# Reading a Binder Interface, One Design at a Time

The target is a transposase IS4-like domain-containing protein from Lachnospiraceae, and the binder is a minibinder of 63 residues. Structures and binding effects here are all model predictions, not laboratory results.

Target sequence: MNIQQIKQDSETKAFRRLAARIKKDFPRLPILLLCDSLYAGEPVFDICKKNYWDYIIRYKTGSIKSIMEEYEAIPKKGCGKTPKTEFLSGIGYKKHEVNVLKFEENQMRKKKIVTVKFQWLTNIV

Starting binder sequence: MSPRERILRYLRRYERALARADPGAPRSRVRAEDDGDRLVISFYGSEAEARALYRIIVEALQQ

The two are predicted to dock like this:
């Protein structure tokens, strides 16, 4: 047993206990979870599916490679340029369907324009 | 006690549990805000970042 496994188990248990307490006390409360990429994983997907909560999770390269590999494998037709916003729904991850939203914008950095891309995982349609 | 205040107490308990599991690690602050339609719970390093990302995503989904 390694220390990283112990930390992950404790954090997952704490998150599940938090979610269960909120759902028990407020069963009809609509909730949206906004998460950084550390929360991109099955505990958040499970809880949101069980509780009927929405999520938006920042995706970073390497968070869930199978989702991004499936996204990149899907043929993209008819478009010769990168869209400002791209939404792709229904990517499978274990028993979940996950949506990917890409957004890009230009930023001024050190006197030049740089295109910055952001990616999120969500169950919102 | 209001529902939001009760939820904030649960979030503080969660934050303490994370600090106990990894005392030396930097912590995301967990926050809750009512946006009129639902309670938004954020797990980010700052509230400003979380709110900015929420606005960007909502606007993108409306296109």

The starting design was modelled with three elements against the target. Helix 1 lay along the target's helices: its P3, R6 and I7 met target F26, its Y10 met R21 and D25, and its Y14 sat among A14, F15 and L18 with an H-bond to Y39. Strand 2 ran beside a target strand, where the backbones of binder L39, I41 and F43 paired with target residues between P30 and D36. Helix 2 covered a greasy patch, with I56 on target F103, I57 on I56, L101 and W120, and L61 on F87 and I124. Charge pairs sat around these contacts: binder R6 with target D25, D22 with K7, and R38 with D54.

Each design below edited the current lead, meaning the best design up to that point.

## 1. L11Y + L61S

Entry for L11Y + L61S: relative to the current lead, here the starting design, binding was predicted to deteriorate greatly. L11, on helix 1, had packed on target L18, and L61, near the end of helix 2, on target F87 and I124. The model could not place the edited binder reliably, so its new contacts are unknown; the old ones show only what was at stake. Serine is small and polar, and probably a poor partner for F87 and I124. The starting design remained the lead.

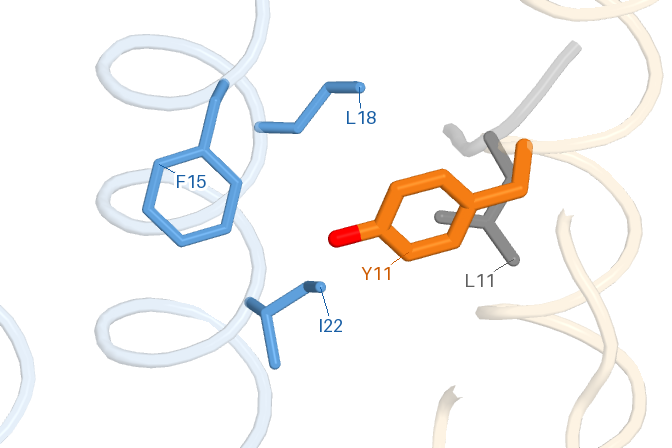
The L11Y edit, with the old side chain in gray, the new one in orange and target residues F15, L18 and I22 in blue. In every panel, a dashed line is a polar contact in that particular model; the description keeps to bonds found in a majority of the models.

## 2. R20E + V30A + R38Q + F43I

The R20E + V30A + R38Q + F43I variant showed greatly reduced predicted binding to the target. Neither R20 on helix 1 nor V30 on strand 1 had a steady target contact. R38, in the loop before strand 2, had packed on target P30 and L32 and formed a salt bridge with D54. F43, on strand 2, had packed on F15, L18, C35 and Y39. Q38 carries no charge, so it could not have kept the salt bridge, which may have contributed. With four edits and no trustworthy pose, the loss cannot be assigned. The lead did not change.

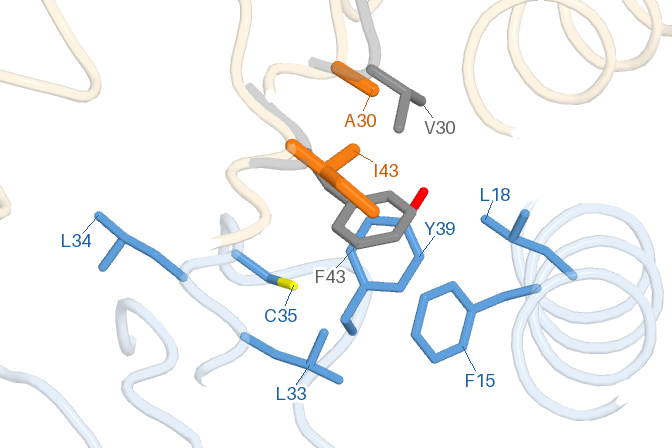
The F43I and V30A edits, shown with target residues F15, L18, L33, L34, C35 and Y39.

## 3. Y14L + V40L

Here Y14L + V40L is examined. Binding to the target was strongly diminished by it, according to the model. On helix 1, Y14 had packed on target A14, F15 and L18 and formed an H-bond to Y39. On strand 2, V40 had packed on target L32 and L34. Leucine is greasy but has neither an aromatic ring nor a hydroxyl, so L14 could not have kept the H-bond to Y39, a plausible part of the cost. V40L was the milder swap, exchanging one greasy side chain for a larger one. No dependable pose emerged, and the lead stood.

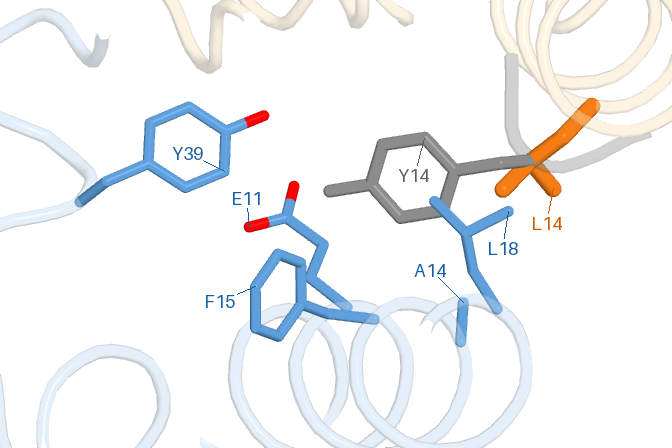
The Y14L edit, with the variant laid onto the earlier design's pose, near target residues E11, A14, F15, L18 and Y39.

## 4. R38W + I41G

R38W + I41G was predicted to be highly unfavorable for binding. R38 was the loop residue paired with target D54. I41, in the middle of strand 2, had packed on target I31 and L33 while its backbone H-bonded with L32 and L34. Glycine has no side chain to offer I31 and L33, which probably hurt. Tryptophan at 38 gave up the positive charge as well, and the two effects cannot be separated. The model settled on no clear placement, and the lead was kept.

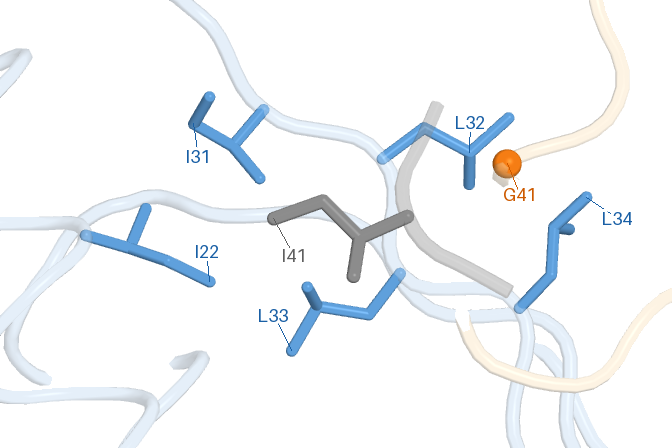
The I41G edit, shown with target residues I22, I31, L32, L33 and L34.

## 5. L39I + F43I

The way I see it, L39I + F43I was a predicted gain for binding, and a plain one. Both residues sit on strand 2. I39 kept what L39 had: packing on target L29 and backbone H-bonds with P30 and L32. I43 kept the backbone H-bonds with L34 and D36 and still packed on F15 and Y39, but lost the contacts F43 had made with L18 and C35. Elsewhere, binder E49 gained a salt bridge with target R58, a pairing of opposite charges that may have helped. The edits were not separated, but F43I, also present in design 2, was evidently not damaging in every setting. This design became the current lead.

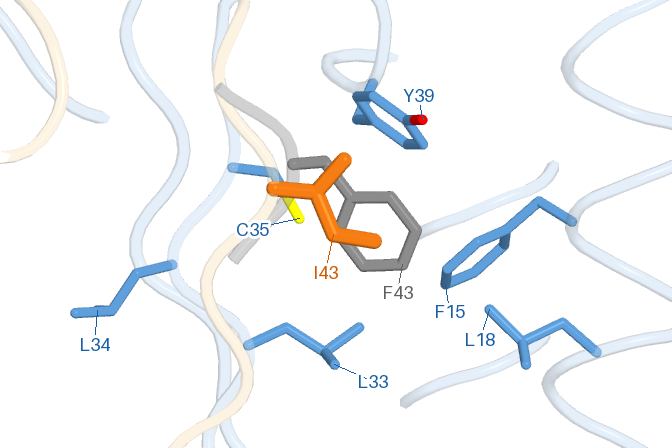
The F43I edit, shown with target residues F15, L18, L33, L34, C35 and Y39.

## 6. I43F + I56E

Entry for I43F + I56E: relative to the current lead, binding was predicted to deteriorate greatly. The first edit restored the original phenylalanine on strand 2. The second changed I56 on helix 2, which in this lead packed on target F103, F118 and W120. Glutamate would bring a negative charge to three aromatic residues, a likely mismatch. Since the starting design carried F43 and still had a clear pose, I56E is the more suspect edit, though it was not tested alone. The edited binder had no reliable placement, and the lead was retained.

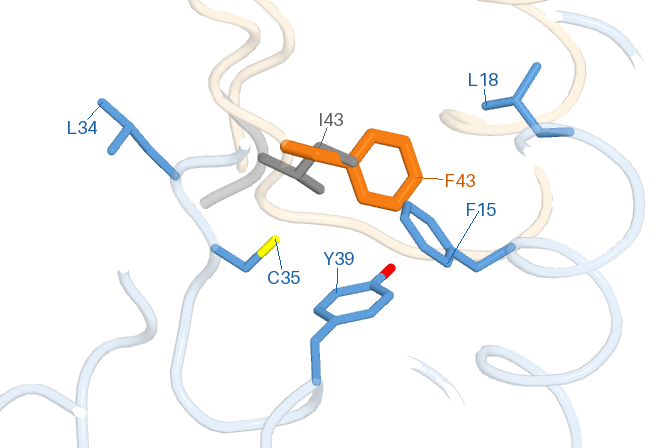
The I43F edit, shown with target residues F15, L18, L34, C35 and Y39.

## 7. I7F + R38Y + V40L + I56F

The I7F + R38Y + V40L + I56F variant showed greatly reduced predicted binding to the target. I7, on helix 1, had packed on target I22 and F26; R38 had held its salt bridge with D54; V40 had packed on L32 and L34; I56 had packed on F103, F118 and W120. Three of the edits put a larger greasy side chain where a smaller one had fitted, so crowding is a reasonable guess. R38Y also removed a charge. Without a dependable pose, no single edit can be blamed. The lead held.

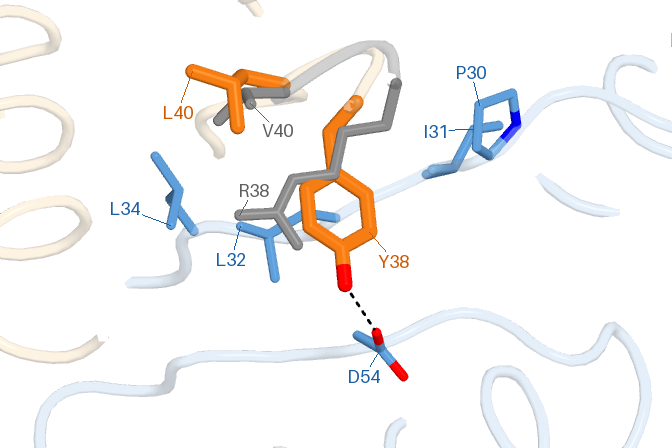
The R38Y and V40L edits, shown with target residues P30, I31, L32, L34 and D54.

## 8. Y10R + I56K + A60V + Q63R

Here Y10R + I56K + A60V + Q63R is examined. Binding to the target was strongly diminished by it, in the model's estimate. Y10, on helix 1, had packed on target R21 and D25 and H-bonded to D25. On helix 2, I56 had covered F103, F118 and W120, and A60 had packed on T85. Q63, at the chain's end, had packed on target K84. I56K would place a positive charge in a greasy, aromatic patch, a probable penalty, and Q63R would add a like charge near K84. How the four shared the loss is unknown, as the pose was unreliable. The lead was unchanged.

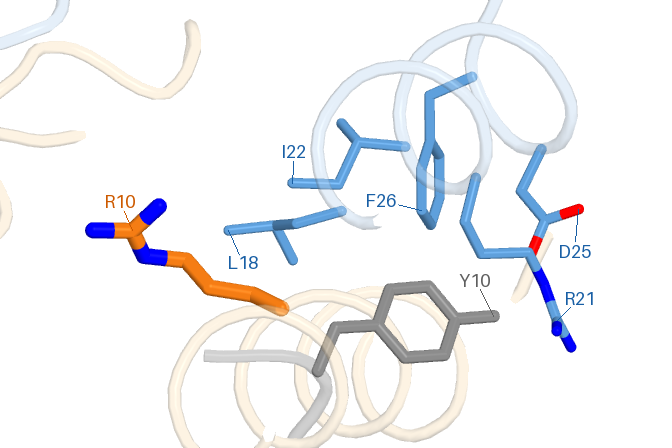
The Y10R edit, with the variant laid onto the earlier design's pose, near target residues L18, R21, I22, D25 and F26.

## 9. R6A + I43R

R6A + I43R was predicted to be highly unfavorable for binding. In this lead, R6 on helix 1 packed on target F26, and I43 on strand 2 packed on F15 and Y39. Alanine is much shorter than arginine and offers less surface to F26. Arginine at 43 would set a charged group against F15, likely the poorer match of the two, though the pair was only tried together. The model gave no firm pose, and the lead stayed in place.

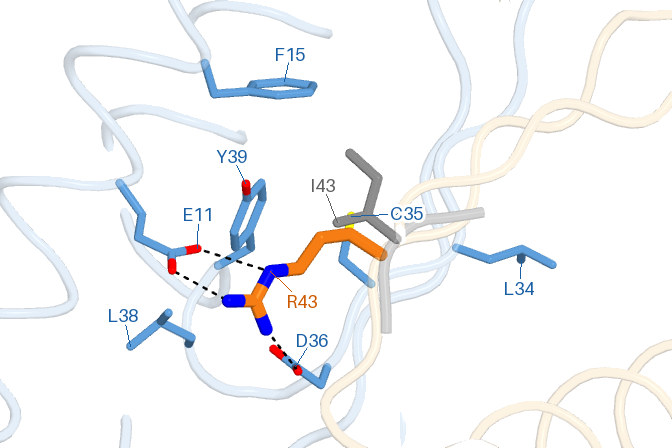
The I43R edit, shown with target residues E11, F15, L34, C35, D36, L38 and Y39.

## 10. L18F + I41L

The way I see it, L18F + I41L was a large predicted loss for binding. L18, near the end of helix 1, had packed on target E11. I41, on strand 2, had packed on I31 and L33. Both new residues are greasy, so polarity does not account for the result. A change of side-chain shape may matter in the paired strand, but with no credible placement this is only a guess. The lead was carried on.

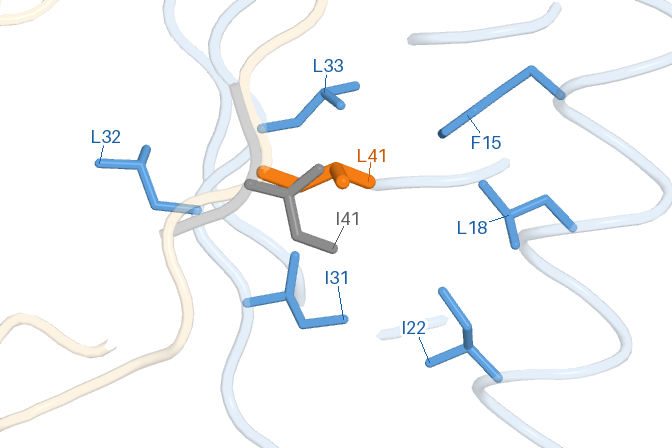
The I41L edit, shown with target residues F15, L18, I22, I31, L32 and L33.

## 11. L18K + R55Y

Entry for L18K + R55Y: relative to the current lead, binding was predicted to deteriorate greatly. L18 had packed on target E11, and R55, on helix 2, had formed a salt bridge with target E105. On charge alone, K18 might have suited E11, yet any such benefit did not rescue the design. Y55 is uncharged and could not have kept the salt bridge with E105, a possible cause. The binder's position could not be resolved, and the lead did not move.

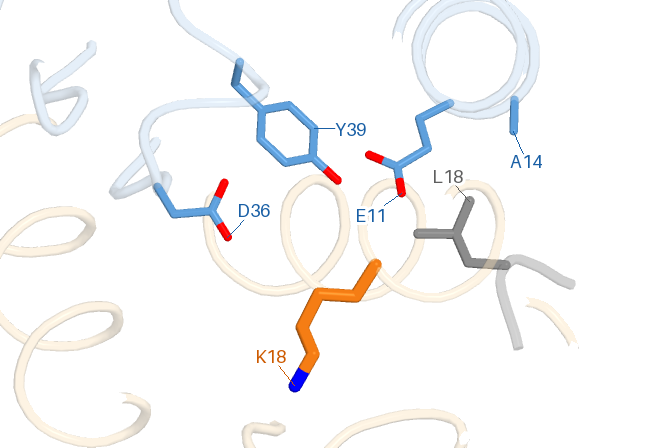
The L18K edit, with the variant laid onto the earlier design's pose, near target residues E11, A14, D36 and Y39.

## 12. I39F + Q63G

The I39F + Q63G variant showed greatly reduced predicted binding to the target. I39, at the start of strand 2, had packed on target L29 while its backbone H-bonded with P30 and L32. Q63 had packed on target K84. Phenylalanine is bulkier than isoleucine and may have fitted poorly beside L29; glycine offers no side chain to K84. The two were not separated, and no pose could be trusted. The lead remained.

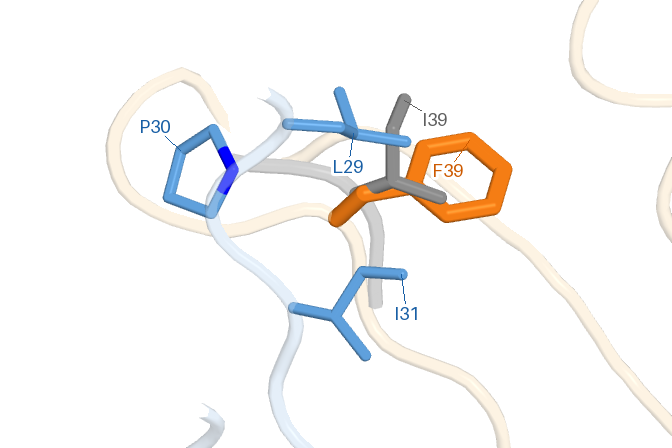
The I39F edit, shown with target residues L29, P30 and I31.

## 13. L18F + A25R

Here L18F + A25R is examined. Binding to the target was strongly diminished by it, by prediction. This time the model did place the binder. F18 packed on target E11 and also reached A14. R25, in the loop after helix 1, packed on E11 and formed a salt bridge with it, whereas A25 had made only slight contact with K7. On paper, both positions gained. The listed contacts do not explain the loss, a reminder that more contacts need not mean better predicted binding. The lead was not replaced.

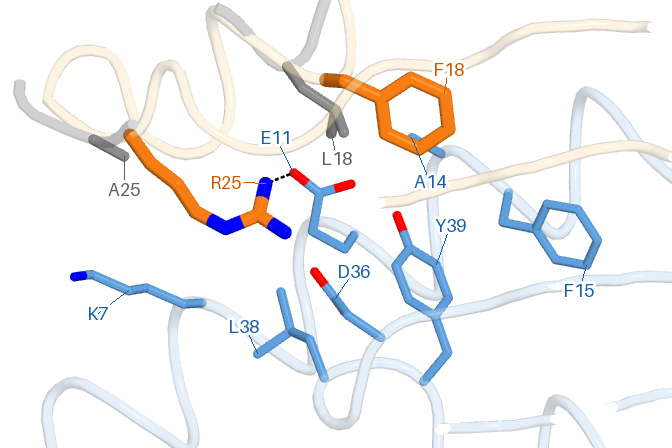
The L18F and A25R edits, shown with target residues K7, E11, A14, F15, D36, L38 and Y39.

## 14. A25V + I39T + V40T + I41L

A25V + I39T + V40T + I41L was predicted to be highly unfavorable for binding. A25 had touched target K7 only lightly. The other three are consecutive residues of strand 2: I39 had packed on L29, V40 on L32 and L34, and I41 on I31 and L33. Two threonines made this stretch more polar against greasy target residues, a likely weakness. The individual shares are unknown, since the pose was not dependable. The lead was kept.

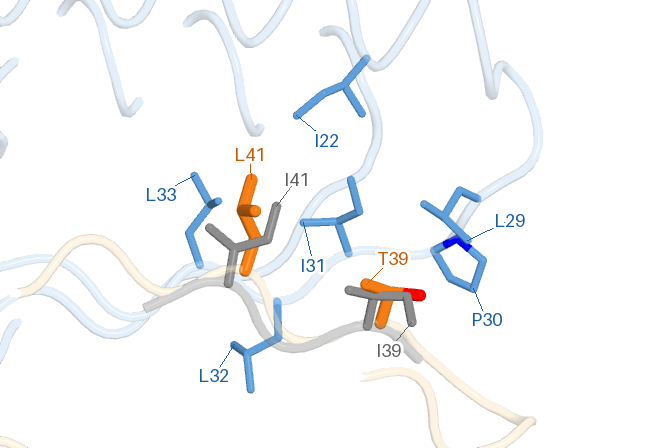
The I41L and I39T edits, shown with target residues I22, L29, P30, I31, L32 and L33.

## 15. I57A + V58R

The way I see it, I57A + V58R was a predicted gain for binding, again a plain one. Both residues sit on helix 2. I57 had packed on target I56, while A57 only grazed it. Neither V58 nor its replacement R58 had a steady target contact. Elsewhere, binder L53 began packing on target R58, Y44 lost its packing on D36, and D22 came close to E11, which carries the same charge. These changes are mixed and do not clearly explain the gain. This design became the current lead.

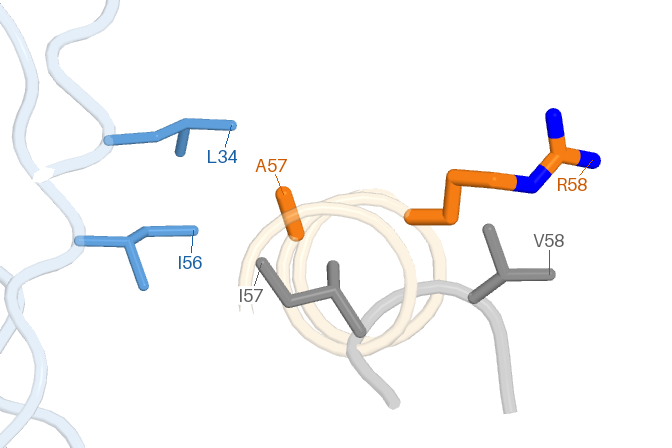
The I57A and V58R edits, shown with target residues L34 and I56.

## 16. P3R + D34R + I39L + I56G

Entry for P3R + D34R + I39L + I56G: relative to the current lead, binding was predicted to deteriorate greatly. The binder settled in a different pose. At the start of helix 1, P3 had packed on target F26, while R3 packed on I124 instead. D34, on strand 1, had no steady target contact before or after. L39 kept its backbone H-bonds and packed on both L29 and I31. I56 had packed on F103 and W120, but G56 held nothing steadily. Losing that greasy side chain probably mattered, though the shifted pose clouds the comparison. The lead was retained.

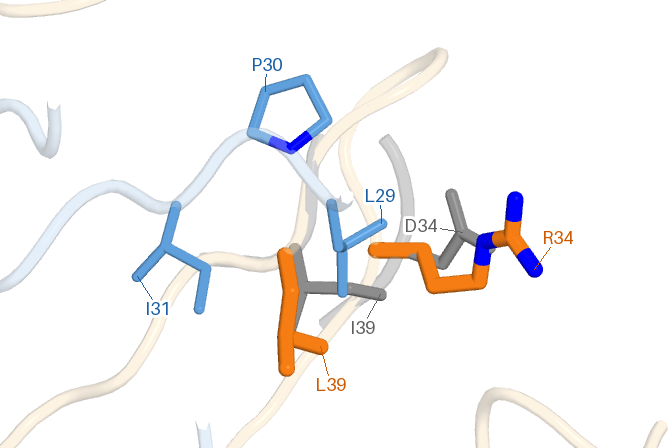
The I39L and D34R edits, shown with target residues L29, P30 and I31.

## 17. Y14F + S28T + R38N + L53Q

The Y14F + S28T + R38N + L53Q variant showed improved predicted binding to the target, by a plain margin. F14 kept the packing on target A14, F15 and L18 but lost the H-bond to Y39. T28, in a loop, had no steady contact, like S28 before it. N38 gave up the salt bridge with D54, yet packed on P30, I31 and L32. On helix 2, Q53 kept L53's packing on target R58 and W120 and added an H-bond to W120, which may have helped. Binder D22 also no longer sat close to E11, A57 packed on I56, and L61 on I124. The credit belongs to the set. This design became the current lead.

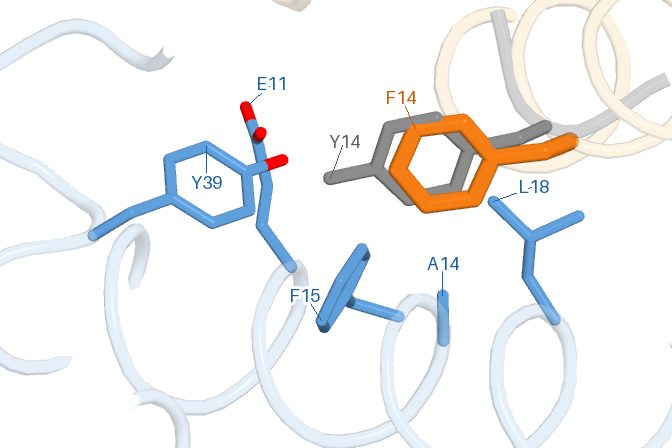
The Y14F edit, shown with target residues E11, A14, F15, L18 and Y39.

## 18. L11M + F14L + E49K + A60M

Here L11M + F14L + E49K + A60M is examined. Binding to the target was strongly diminished by it, as modelled. The pose shifted, and none of the four new residues held a steady target contact. Before, L11 had packed on target L18, F14 on A14, F15 and L18, and A60 on L101, while E49 had sat lightly near R58. P3, I7 and Y10 also lost packing on F26, I22 and R21. Lysine at 49 would bring a like charge towards R58, one possible factor among several. The lead stood.

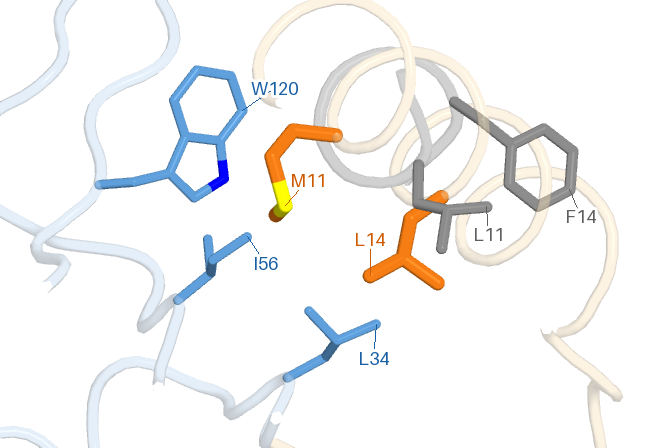
The F14L and L11M edits, with the old binder laid onto the new pose, near target residues L34, I56 and W120.

## 19. P3I + A52D

P3I + A52D was predicted to be neutral for binding, or close to it. I3 kept the packing on target F26 and added L29, and binder I7 also reached L29. A52, on helix 2, had no steady target contact, and neither did D52. Against these gains, Q63 lost an H-bond to target T85. Small gains and a small loss may have roughly cancelled. The current lead was kept.

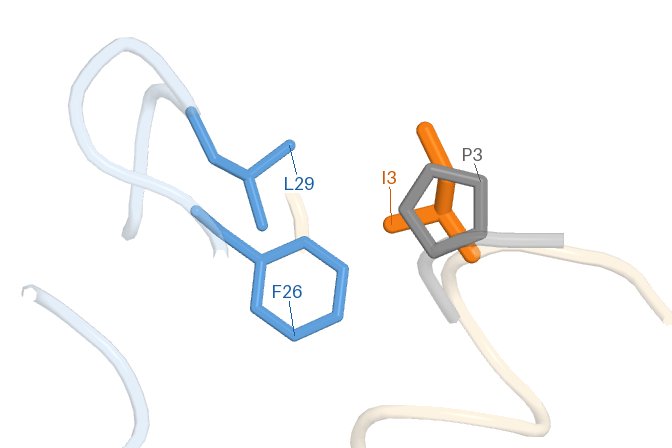
The P3I edit, shown with target residues F26 and L29.

## The final design

The best design overall was the one from section 17, predicted to bind far better than the starting design. It carried L39I, F43I, I57A, V58R, Y14F, S28T, R38N and L53Q.

Final binder sequence: MSPRERILRYLRRFERALARADPGAPRTRVRAEDDGDNIVISIYGSEAEARAQYRIAREALQQ

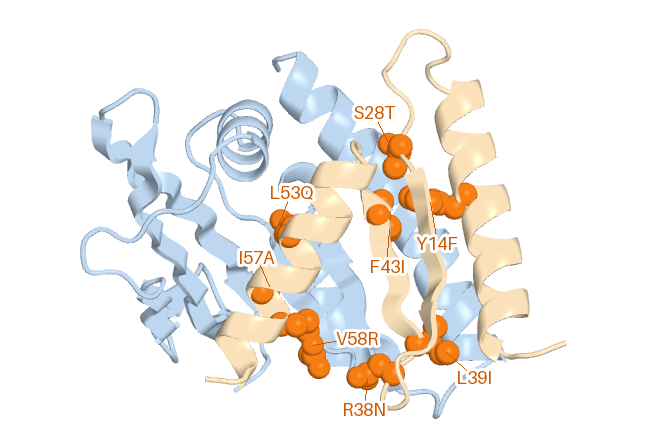
The whole final complex, with the target in pale blue, the binder in pale orange and the side chains that differ from the start as orange spheres.

## What this target wants from a binder

The predictions favor a binder that covers three surfaces together. On helix 1, they favor greasy side chains at 7, 11 and 18, and an aromatic one at 14. Both tyrosine and phenylalanine packed well at 14, and the H-bond to target Y39 proved dispensable in the best design. Leucine appeared there only in weaker designs, always with other edits. Y10 is worth keeping for its contacts with R21 and D25. Position 3 looked tolerant of proline or isoleucine.

On strand 2, the predictions favor isoleucine at 39, 41 and 43 and valine at 40, facing a largely greasy target strand while the backbones pair. Glycine or leucine at 41, threonine or phenylalanine at 39, and arginine at 43 all came with large losses, though never alone. At 38, the salt bridge with D54 was not essential: asparagine served in the best design.

On helix 2, I56 is the residue to protect. Glutamate, lysine, phenylalanine and glycine there each accompanied a large loss, which fits a greasy pocket of limited size around F103, F118 and W120, even though other edits were always present. Small alanines at 57 and 60 suited the final pose, and glutamine at 53 could both pack on W120 and H-bond to it.

What the predictions advise against is charge in the greasy patches, extra bulk where the fit is already close, and counting contacts as proof of improvement. Most edits were tested in groups, so these are leanings, best checked one change at a time.